A tryptophan in a loop of guinea pig eosinophil granule major basic protein 1 marks the site considered here, a surface rich in aromatic and arginine side chains. The binder is a nanobody (VHH), and both chains are numbered sequentially, without an antibody numbering scheme. All structures and outcomes below come from computation, not measurement.

Target sequence: TRGYVMVGSARTFNEAQWVCQRCYRGNLASIHSFAFNYQVQCTSAGLNVAQVWIGGQLRGKGRCRRFVWVDRTVWNFAYWARGQPWGGRQRGRCVTLCARGGHWRRSHCGKRRPFVCTY

Starting nanobody: QVQLQESGGGLVQAGGSLRLSCAASEHLSSNYIMGWFRQAPGKEREFVAAITWDSRNTYYADSVKGRFTISRDNAKRTQYLQMSSLKPEDTAVYYCAALSISGLVAEPDSYEYWGQGTQVTVSS

The two are predicted to dock like this:
């Protein structure tokens, strides 16, 4: 029952989360089903971009490193691309959704990308 | 409480093959990834392979790519590691482990459940 909006202006992950919170009173999207993942994928196809931010981040140190959603909902679903989410810090700690295929990838949080908010 | 039990280890000549099995005492939810680690004497436990519950993703350490294959059979609650072209340096205790879907695949500290291990010895 949550709404969502695809924001076409490219922002870093943190800027994108700020926009979701301030302008839409929401968060970068958490995804908990294939159905919603597909909706986001289809909407992203209209932007002619490769990847959009979704609200996933790798947080913590050592054995406490875990993916979390910035909206604090449970991480109970994933749709990773092949080879993801492999270890190593050089891969980035933020999560994108690919317009082609809808699969998720780790990405450096400072890259500027369109993004999806839920509210 | 989930318990993991490895089997299939043993002594094999270099160039040979073995198939390791890992059975779970309870059905693990779709939120888990199954992995294999190994530990040779005097060395740290190292990642070998992992597979997602839906088998869409498999992961292999560089040292075993092309020689080892991980698979699963959800009906039997069992994961398999097919090892081929075995080398003496593959000699180790092999451990099956389970990781929450939010964790990192190659990080042993992220794995919640561990088996007791099965010995694989590769003679020259």
């Amino acid at each position: 029952t949550r709404g969502y909006v695809m924001v076409g202006s490219a922002r870093t992950f943190n800027e994108a989360q700020w926009v979701c919170q301030r302008c839409y009173r929401g968060n970068l999207a958490s995804i908990h089903s294939f159905a919603f993942n597909y909706q986001v994928q289809c909407t992203s196809a209209g932007l002619n971009v490769a990847q959009v931010w979704i609200g996933g981040q790798l947080r913590g140190k050592g054995r406490c490193r875990r993916f979390v959603w910035v909206d604090r909902t449970v991480w109970n679903f994933a749709y990773w691309a092949r080879g993801q989410p492999w270890g190593g810090r050089q891969r980035g700690r933020c999560v994108t959704l690919c317009a082609r295929g809808g699969h998720w990838r780790r990405s450096h949080c400072g890259k500027r990308r369109p993004f999806v908010c839920t509210y | 409480q989930v318990q993991l039990q490895e089997s299939g280890g043993g002594l094999v000549q270099a160039g040979g093959s073995l198939r390791l099995s890992c059975a779970a005492s309870e059905h693990l939810s779709s939120n888990y990834i199954m992995g294999w680690f190994r530990q040779a004497p005097g060395k740290e436990r190292e990642f070998v392979a992992a597979i997602t519950w839906d088998s869409r993703n498999t992961y292999y350490a560089d040292s075993v790519k092309g020689r080892f294959t991980i698979s699963r059979d959800n009906a039997k609650r069992t994961q398999y590691l097919q090892m081929s072209s075995l080398k003496p340096e593959d000699t180790a205790v092999y451990y099956c482990a389970a990781l929450s879907i939010s964790g990192l695949v190659a990080e042993p500290d992220s794995y919640e459940y561990w088996g007791q291990g099965t010995q694989v010895t590769v003679s020259s």

In the starting model, the target's Trp86 meets the binder's framework Phe47, CDR2 Tyr59 and CDR3 Val105. Elsewhere in CDR3, Ile101 and Ser102 rest on target Trp75, and Leu104 lies against target Leu58, Arg65 and Phe67. Each trial alters the current lead, initially this design, and is compared with it.

## Trial 1

How does Y59D/L104Y/S110T fare against the starting design?

Result: The variant is expected to be a weaker binder and is set aside. Binder Tyr59 had rested on target Gly83, Gln84 and Trp86, Leu104 had lain against Leu58, Arg65 and Phe67, and Ser110 had only grazed Arg65 and Arg66. The variant cannot be placed reliably, so its contacts are unknown. Losing a ring at 59 or crowding position 104 could be responsible, but the replacements are not separated.

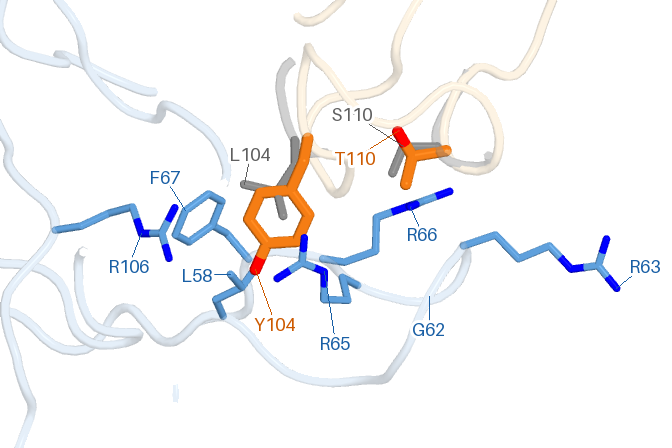
L104Y/S110T laid onto the earlier pose near target Leu58, Arg65, Arg66 and Phe67, with old side chains gray, new ones orange and target residues blue. Throughout, dashed lines are the polar contacts of just the one model drawn; the text counts only contacts that most of the models share.

## Trial 2

What does R56K, in CDR2, do?

Result: It is predicted to be advantageous and becomes the current lead. Binder Arg56 only brushed target Tyr79, and Lys56, also positive, makes no lasting contact. The gains lie in CDR3, where Leu104 reaches target Gly87 and Val105 settles against Pro85 with a hydrogen bond between backbones. The benefit therefore seems indirect.

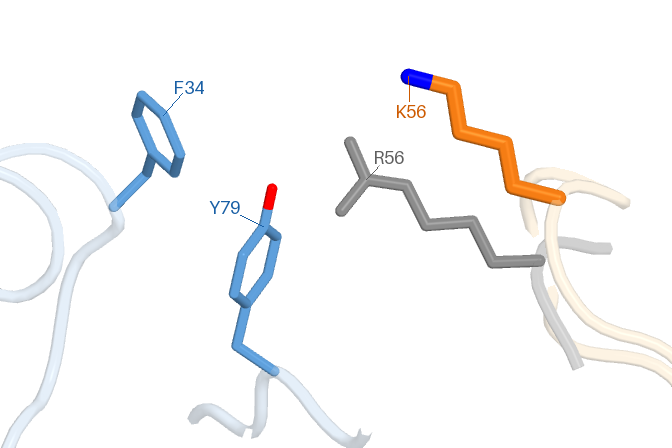
R56K with target Phe34 and Tyr79.

## Trial 3

What follows from P108R in CDR3?

Result: This replacement is expected to enhance affinity and is carried forward. Binder Pro108 had no consistent contact, while Arg108 sits near target Arg63. Like charges should repel, so the contacts do not explain the gain. Removing proline's constraint on the loop is one possibility.

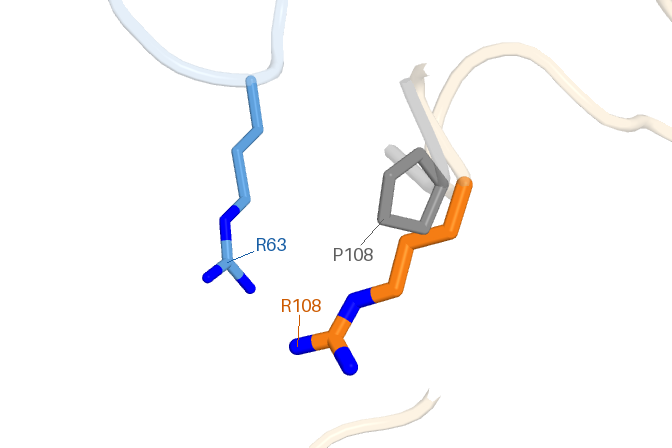
P108R with target Arg63.

## Trial 4

What happens when Y59F removes a hydroxyl from CDR2?

Result: The change is predicted to be severely damaging, and the current lead stands. Binder Tyr59 had lain against target Gly83, Gln84 and Trp86 and formed a hydrogen bond to the Gln84 backbone. With Phe59, no dependable pose emerges. Phenylalanine's side chain cannot make that bond, which suggests that this particular arrangement relies on it.

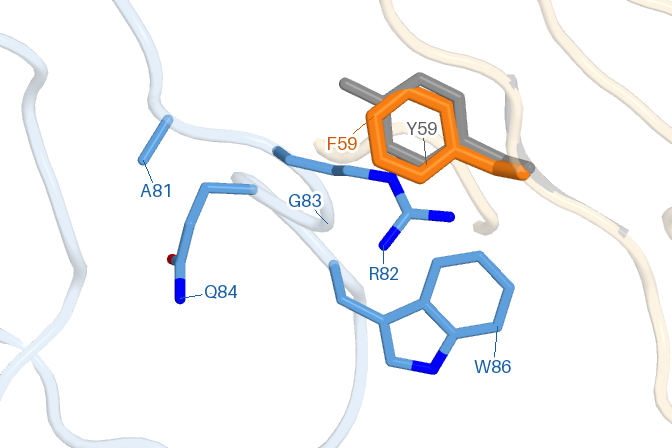
Y59F laid onto the earlier pose beside target Gly83, Gln84 and Trp86.

## Trial 5

How does the combination Y59F/L99G/E112K compare?

Result: It is expected to be a much stronger binder and becomes the current lead. Binder Phe59 now lies against target Trp80 and Trp86, a good setting for a nonpolar ring, in place of tyrosine's contacts with Gly83 and Gln84. Nearby, binder Lys56 gains target Phe34, and Asn57 rests on Tyr79 and hydrogen-bonds to its backbone. CDR3 gives up hydrogen bonds to target Trp75 and Pro85, along with Leu104's contact with Arg106.

Neither 99 nor 112, both in CDR3, holds a steady target contact before or after. Yet Y59F alone fared badly, so one or both companions apparently enable the new arrangement, perhaps through loop flexibility or charge.

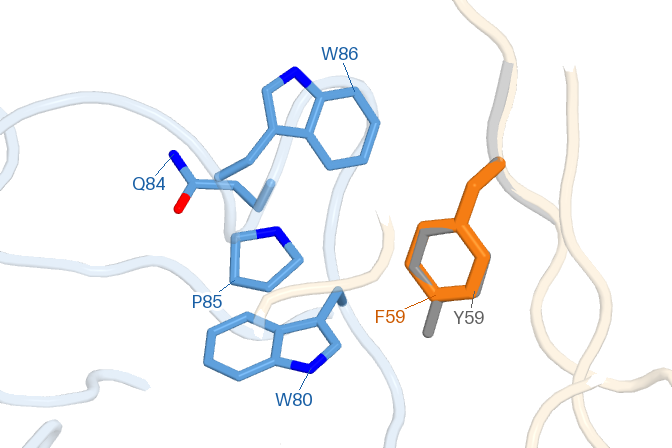
Y59F with target Trp80, Gln84, Pro85 and Trp86, the old binder laid onto the new pose.

## Trial 6

What is the effect of K56H/S110D, spanning CDR2 and CDR3?

Result: The pair is predicted to be advantageous, and both replacements are kept. Binder His56 retains lysine's contacts with target Phe34 and Tyr79, now offering a ring to those aromatic side chains. Asp110 forms a salt bridge with target Arg66, where serine had no lasting partner, although binder Leu104 loses touch with Arg65. Either replacement could account for the gain.

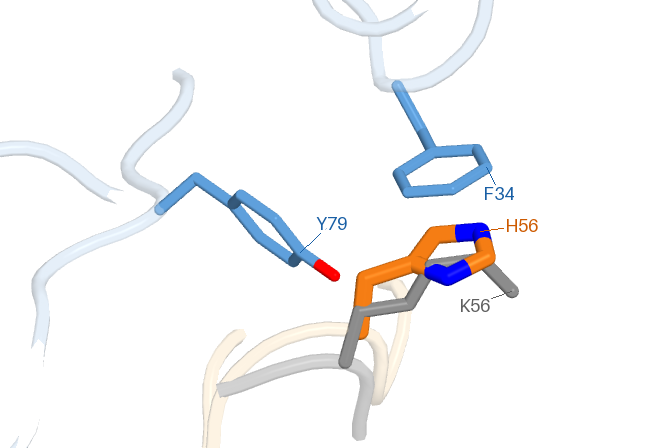
K56H with target Phe34 and Tyr79.

## Trial 7

Where does S30L/E107S leave the design?

Result: Affinity is expected to fall sharply, so the current lead is unchanged. Binder Ser30, in CDR1, had only skimmed target Asn76, and Glu107, in CDR3, had only skimmed Trp86. The variant has no trustworthy pose. Leucine may suit the polar Asn76 poorly, but such light contacts do not explain so large a loss.

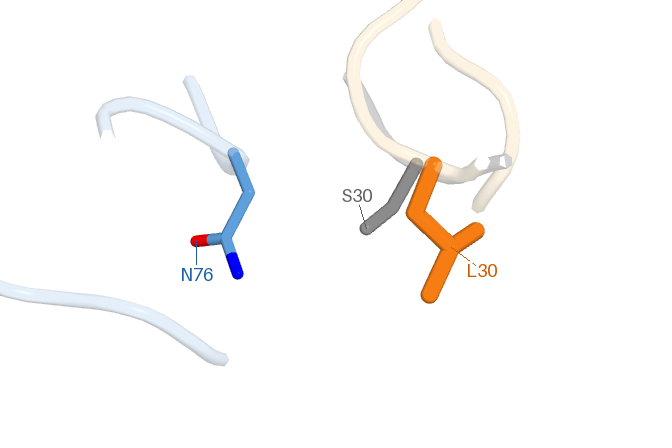
S30L laid onto the earlier pose next to target Asn76.

## Trial 8

What does N57Y bring to CDR2?

Result: The replacement is predicted to be highly damaging and is dropped. Binder Asn57 had nestled against target Ala78 and Tyr79 while hydrogen-bonding to the backbone of Tyr79 and Trp80. The Tyr57 variant cannot be positioned with confidence. A compact amide suits exposed backbone, and a bulky ring probably cannot reproduce that fit, even among aromatic neighbors.

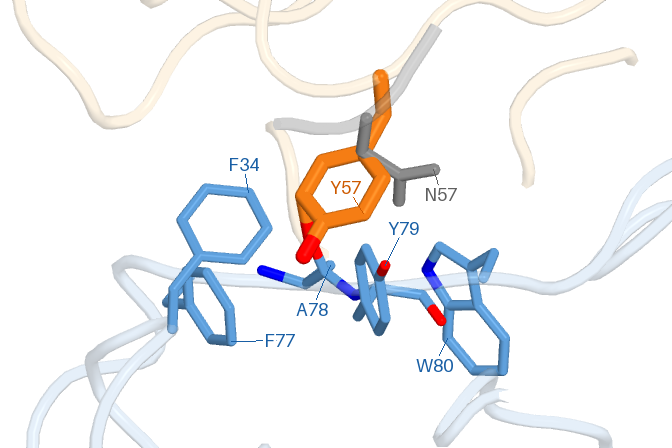
N57Y with target Phe34, Ala78, Tyr79 and Trp80.

## Trial 9

How does D54S/V105F/D109Y perform?

Result: This variant is expected to be a far weaker binder and is not kept. In CDR2, Ser54 loses aspartate's contact with target Phe77. In CDR3, Phe105 keeps target Pro85 but exchanges Trp86 for Trp80, while Tyr109 turns a salt bridge with Arg63 into a hydrogen bond. Binder Phe59 also loses Trp86, Asn57 loses Ala78, and framework Lys65 loses Arg82. The larger ring at 105 may disturb the fit around Trp86, though no replacement is isolated.

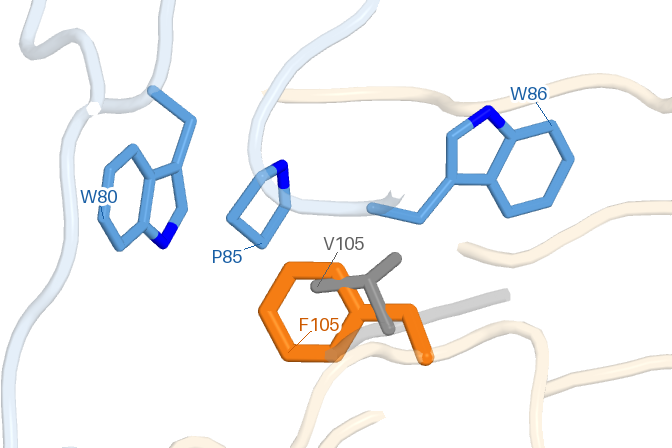
V105F with target Trp80, Pro85 and Trp86.

## Trial 10

What comes of T52D in CDR2?

Result: It is expected to reduce affinity greatly, and Thr52 stays. Either residue only grazes target Ala78, but the neighbors change. Binder Asn57 loses Ala78 and its hydrogen bond to the Tyr79 backbone, and Phe59 loses Trp80, although Phe47 gains Trp86. A charged group here plausibly unsettles the way CDR2 meets the target.

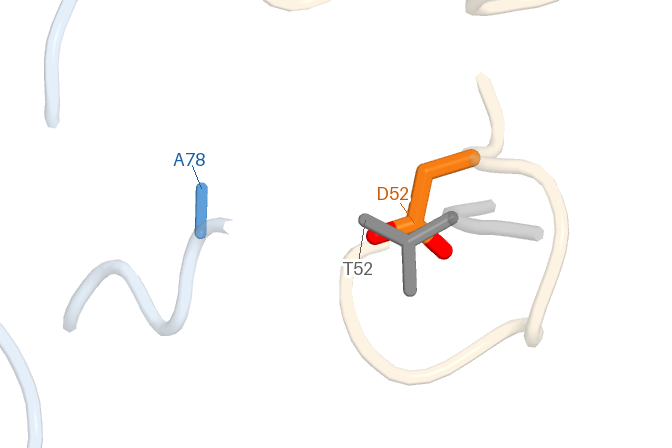
T52D with target Ala78.

## Trial 11

What is the outcome of N31K/S55G/D109G, which alters each CDR?

Result: The variant is expected to be a stronger binder and takes over as the current lead. Binder Lys31 lies against target Val74 and Asn76, which asparagine only brushed, plausibly thanks to its longer side chain. Position 55 has no steady contact either way, and binder Phe47 gains target Trp86. Gly109 gives up the salt bridge with target Arg63, so that pairing appears dispensable here. The credit cannot be divided among the replacements.

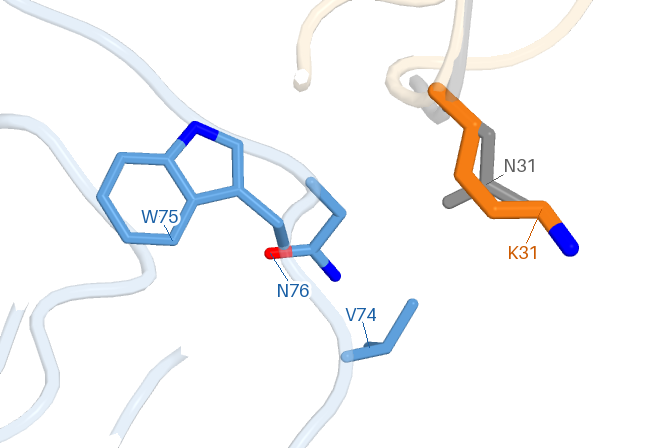
N31K with target Val74, Trp75 and Asn76.

## Trial 12

What does adding a methyl group to CDR3 through G103A do?

Result: Small as it is, the replacement is predicted to be very damaging and is discarded. Binder Gly103 lightly touches target Phe67 and Pro85, and alanine adds only faint contact with Arg65 and Arg66. These contacts do not account for the loss. The loop may need a backbone shape or close approach that glycine permits.

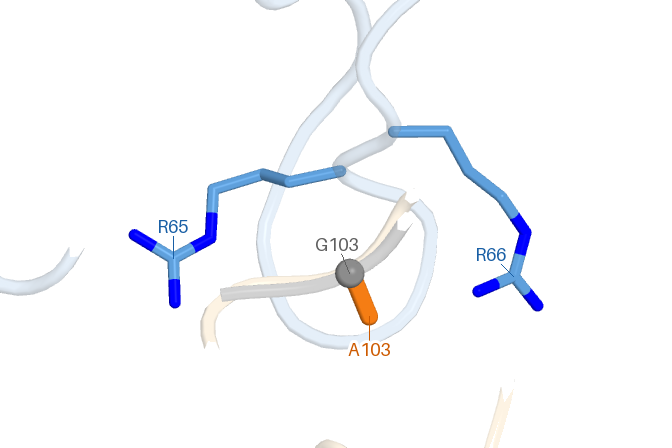
G103A with target Arg65 and Arg66.

## Trial 13

What happens when F59Y restores the original tyrosine?

Result: A large drop in affinity is expected, so Phe59 remains. Binder Tyr59 still meets target Trp80 and Trp86 and adds a hydrogen bond to the Trp80 backbone. However, binder Lys31 loses target Asn76, Phe47 loses Trp86, and His56 loses Tyr79. Accommodating the hydroxyl seems to shift the binder at the expense of other contacts. Together with trial 4, this shows that the preferred ring depends on the surrounding sequence.

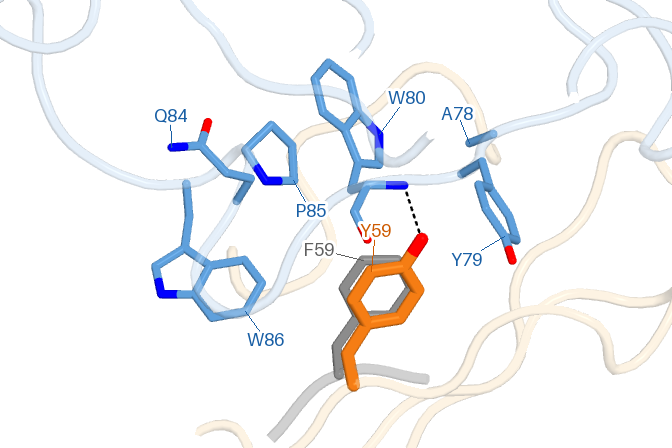
F59Y with target Tyr79, Trp80 and Trp86.

## Trial 14

How does K31N/F59Y/A106L compare with the current lead?

Result: The combination is predicted to be strongly damaging and is not carried forward. Binder Asn31 merely skims target Val74, Trp75 and Asn76, and Tyr59 keeps Trp80 but loses Trp86. In CDR3, Leu106 touches Trp86 as alanine did. Binder Phe47 loses Trp86, while His56's contact and Asn57's hydrogen bond with Tyr79 disappear. Since F59Y alone is already costly, the effects of the other replacements remain uncertain.

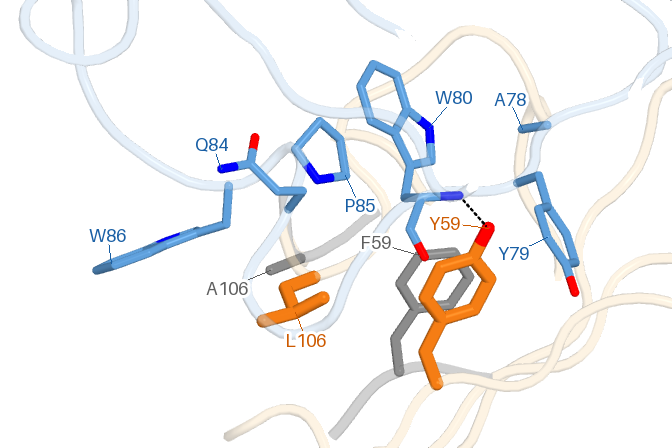
F59Y/A106L with target Tyr79, Trp80, Pro85 and Trp86.

## Trial 15

What does K31S/G103Y/V105L do to the design?

Result: It is expected to be a much weaker binder, leaving the current lead in place. Binder Ser31 only brushes the target residues that lysine lay against. Tyr103 leans on target Arg66, while Leu105 loses Pro85 and scarcely reaches Trp86. Binder Leu104 trades its packing against Trp86 for a hydrogen bond from its backbone. The pattern fits trials 9 and 12 in suggesting that this stretch of CDR3 accepts extra bulk poorly, though the replacements are not separated.

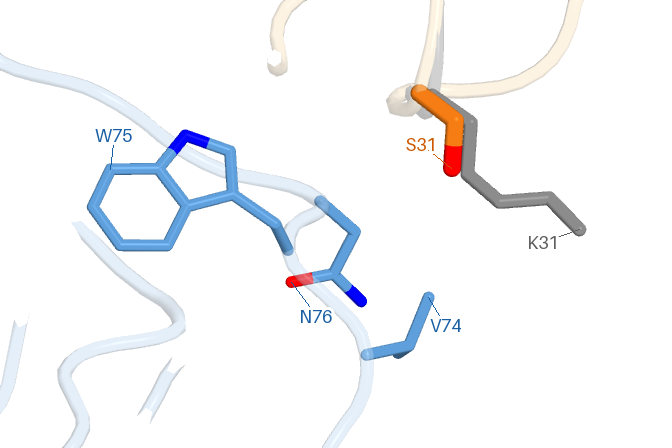
K31S with target Val74, Trp75 and Asn76.

## What this target wants

The best design comes from trial 11 and carries N31K/S55G/R56H/Y59F/L99G/P108R/D109G/S110D/E112K. It has a confidently modelled interface and is expected to be a much stronger binder than the start.

Final nanobody: QVQLQESGGGLVQAGGSLRLSCAASEHLSSKYIMGWFRQAPGKEREFVAAITWDGHNTFYADSVKGRFTISRDNAKRTQYLQMSSLKPEDTAVYYCAAGSISGLVAERGDYKYWGQGTQVTVSS

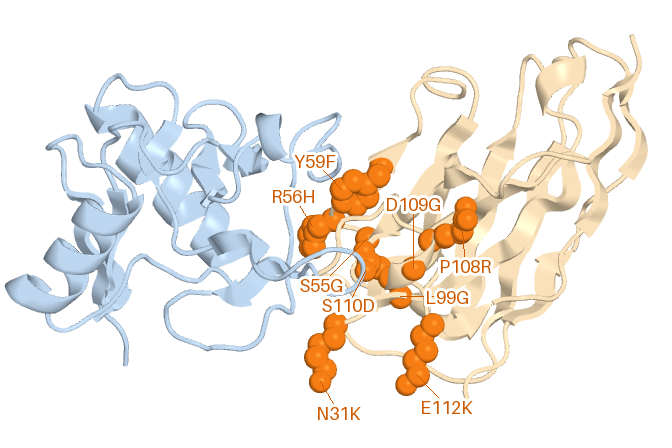
The whole final complex, with the target pale blue, the binder pale orange and side chains that differ from the start as orange spheres.

The predictions favor nonpolar cover for target Trp86, supplied by binder Phe47, Phe59, Leu104, Val105 and Ala106. Leu104 also reaches target Leu58, Phe67 and Pro85, while binder Ile101 spans Trp75 to Ala78 and Ser102 pairs its backbone with that of Phe67.

In CDR2, they favor a compact asparagine at 57 for hydrogen bonds to the backbone of target Tyr79 and Trp80. Phenylalanine is preferred at 59, but only in the later background containing Gly99 and Lys112. Binder His56 against target Phe34 and Tyr79, and Lys31 against Val74 and Asn76, fit well, though each arrives with other replacements. Binder Ser30 adds a hydrogen bond to the Asn76 backbone.

The predictions argue against aspartate at binder position 52, tyrosine at 57, anything larger than glycine at 103 and, less certainly, extra bulk at 105. Despite the target's many arginines, they show no simple preference for acidic partners: close fit to its aromatic loop and backbone appears to matter more.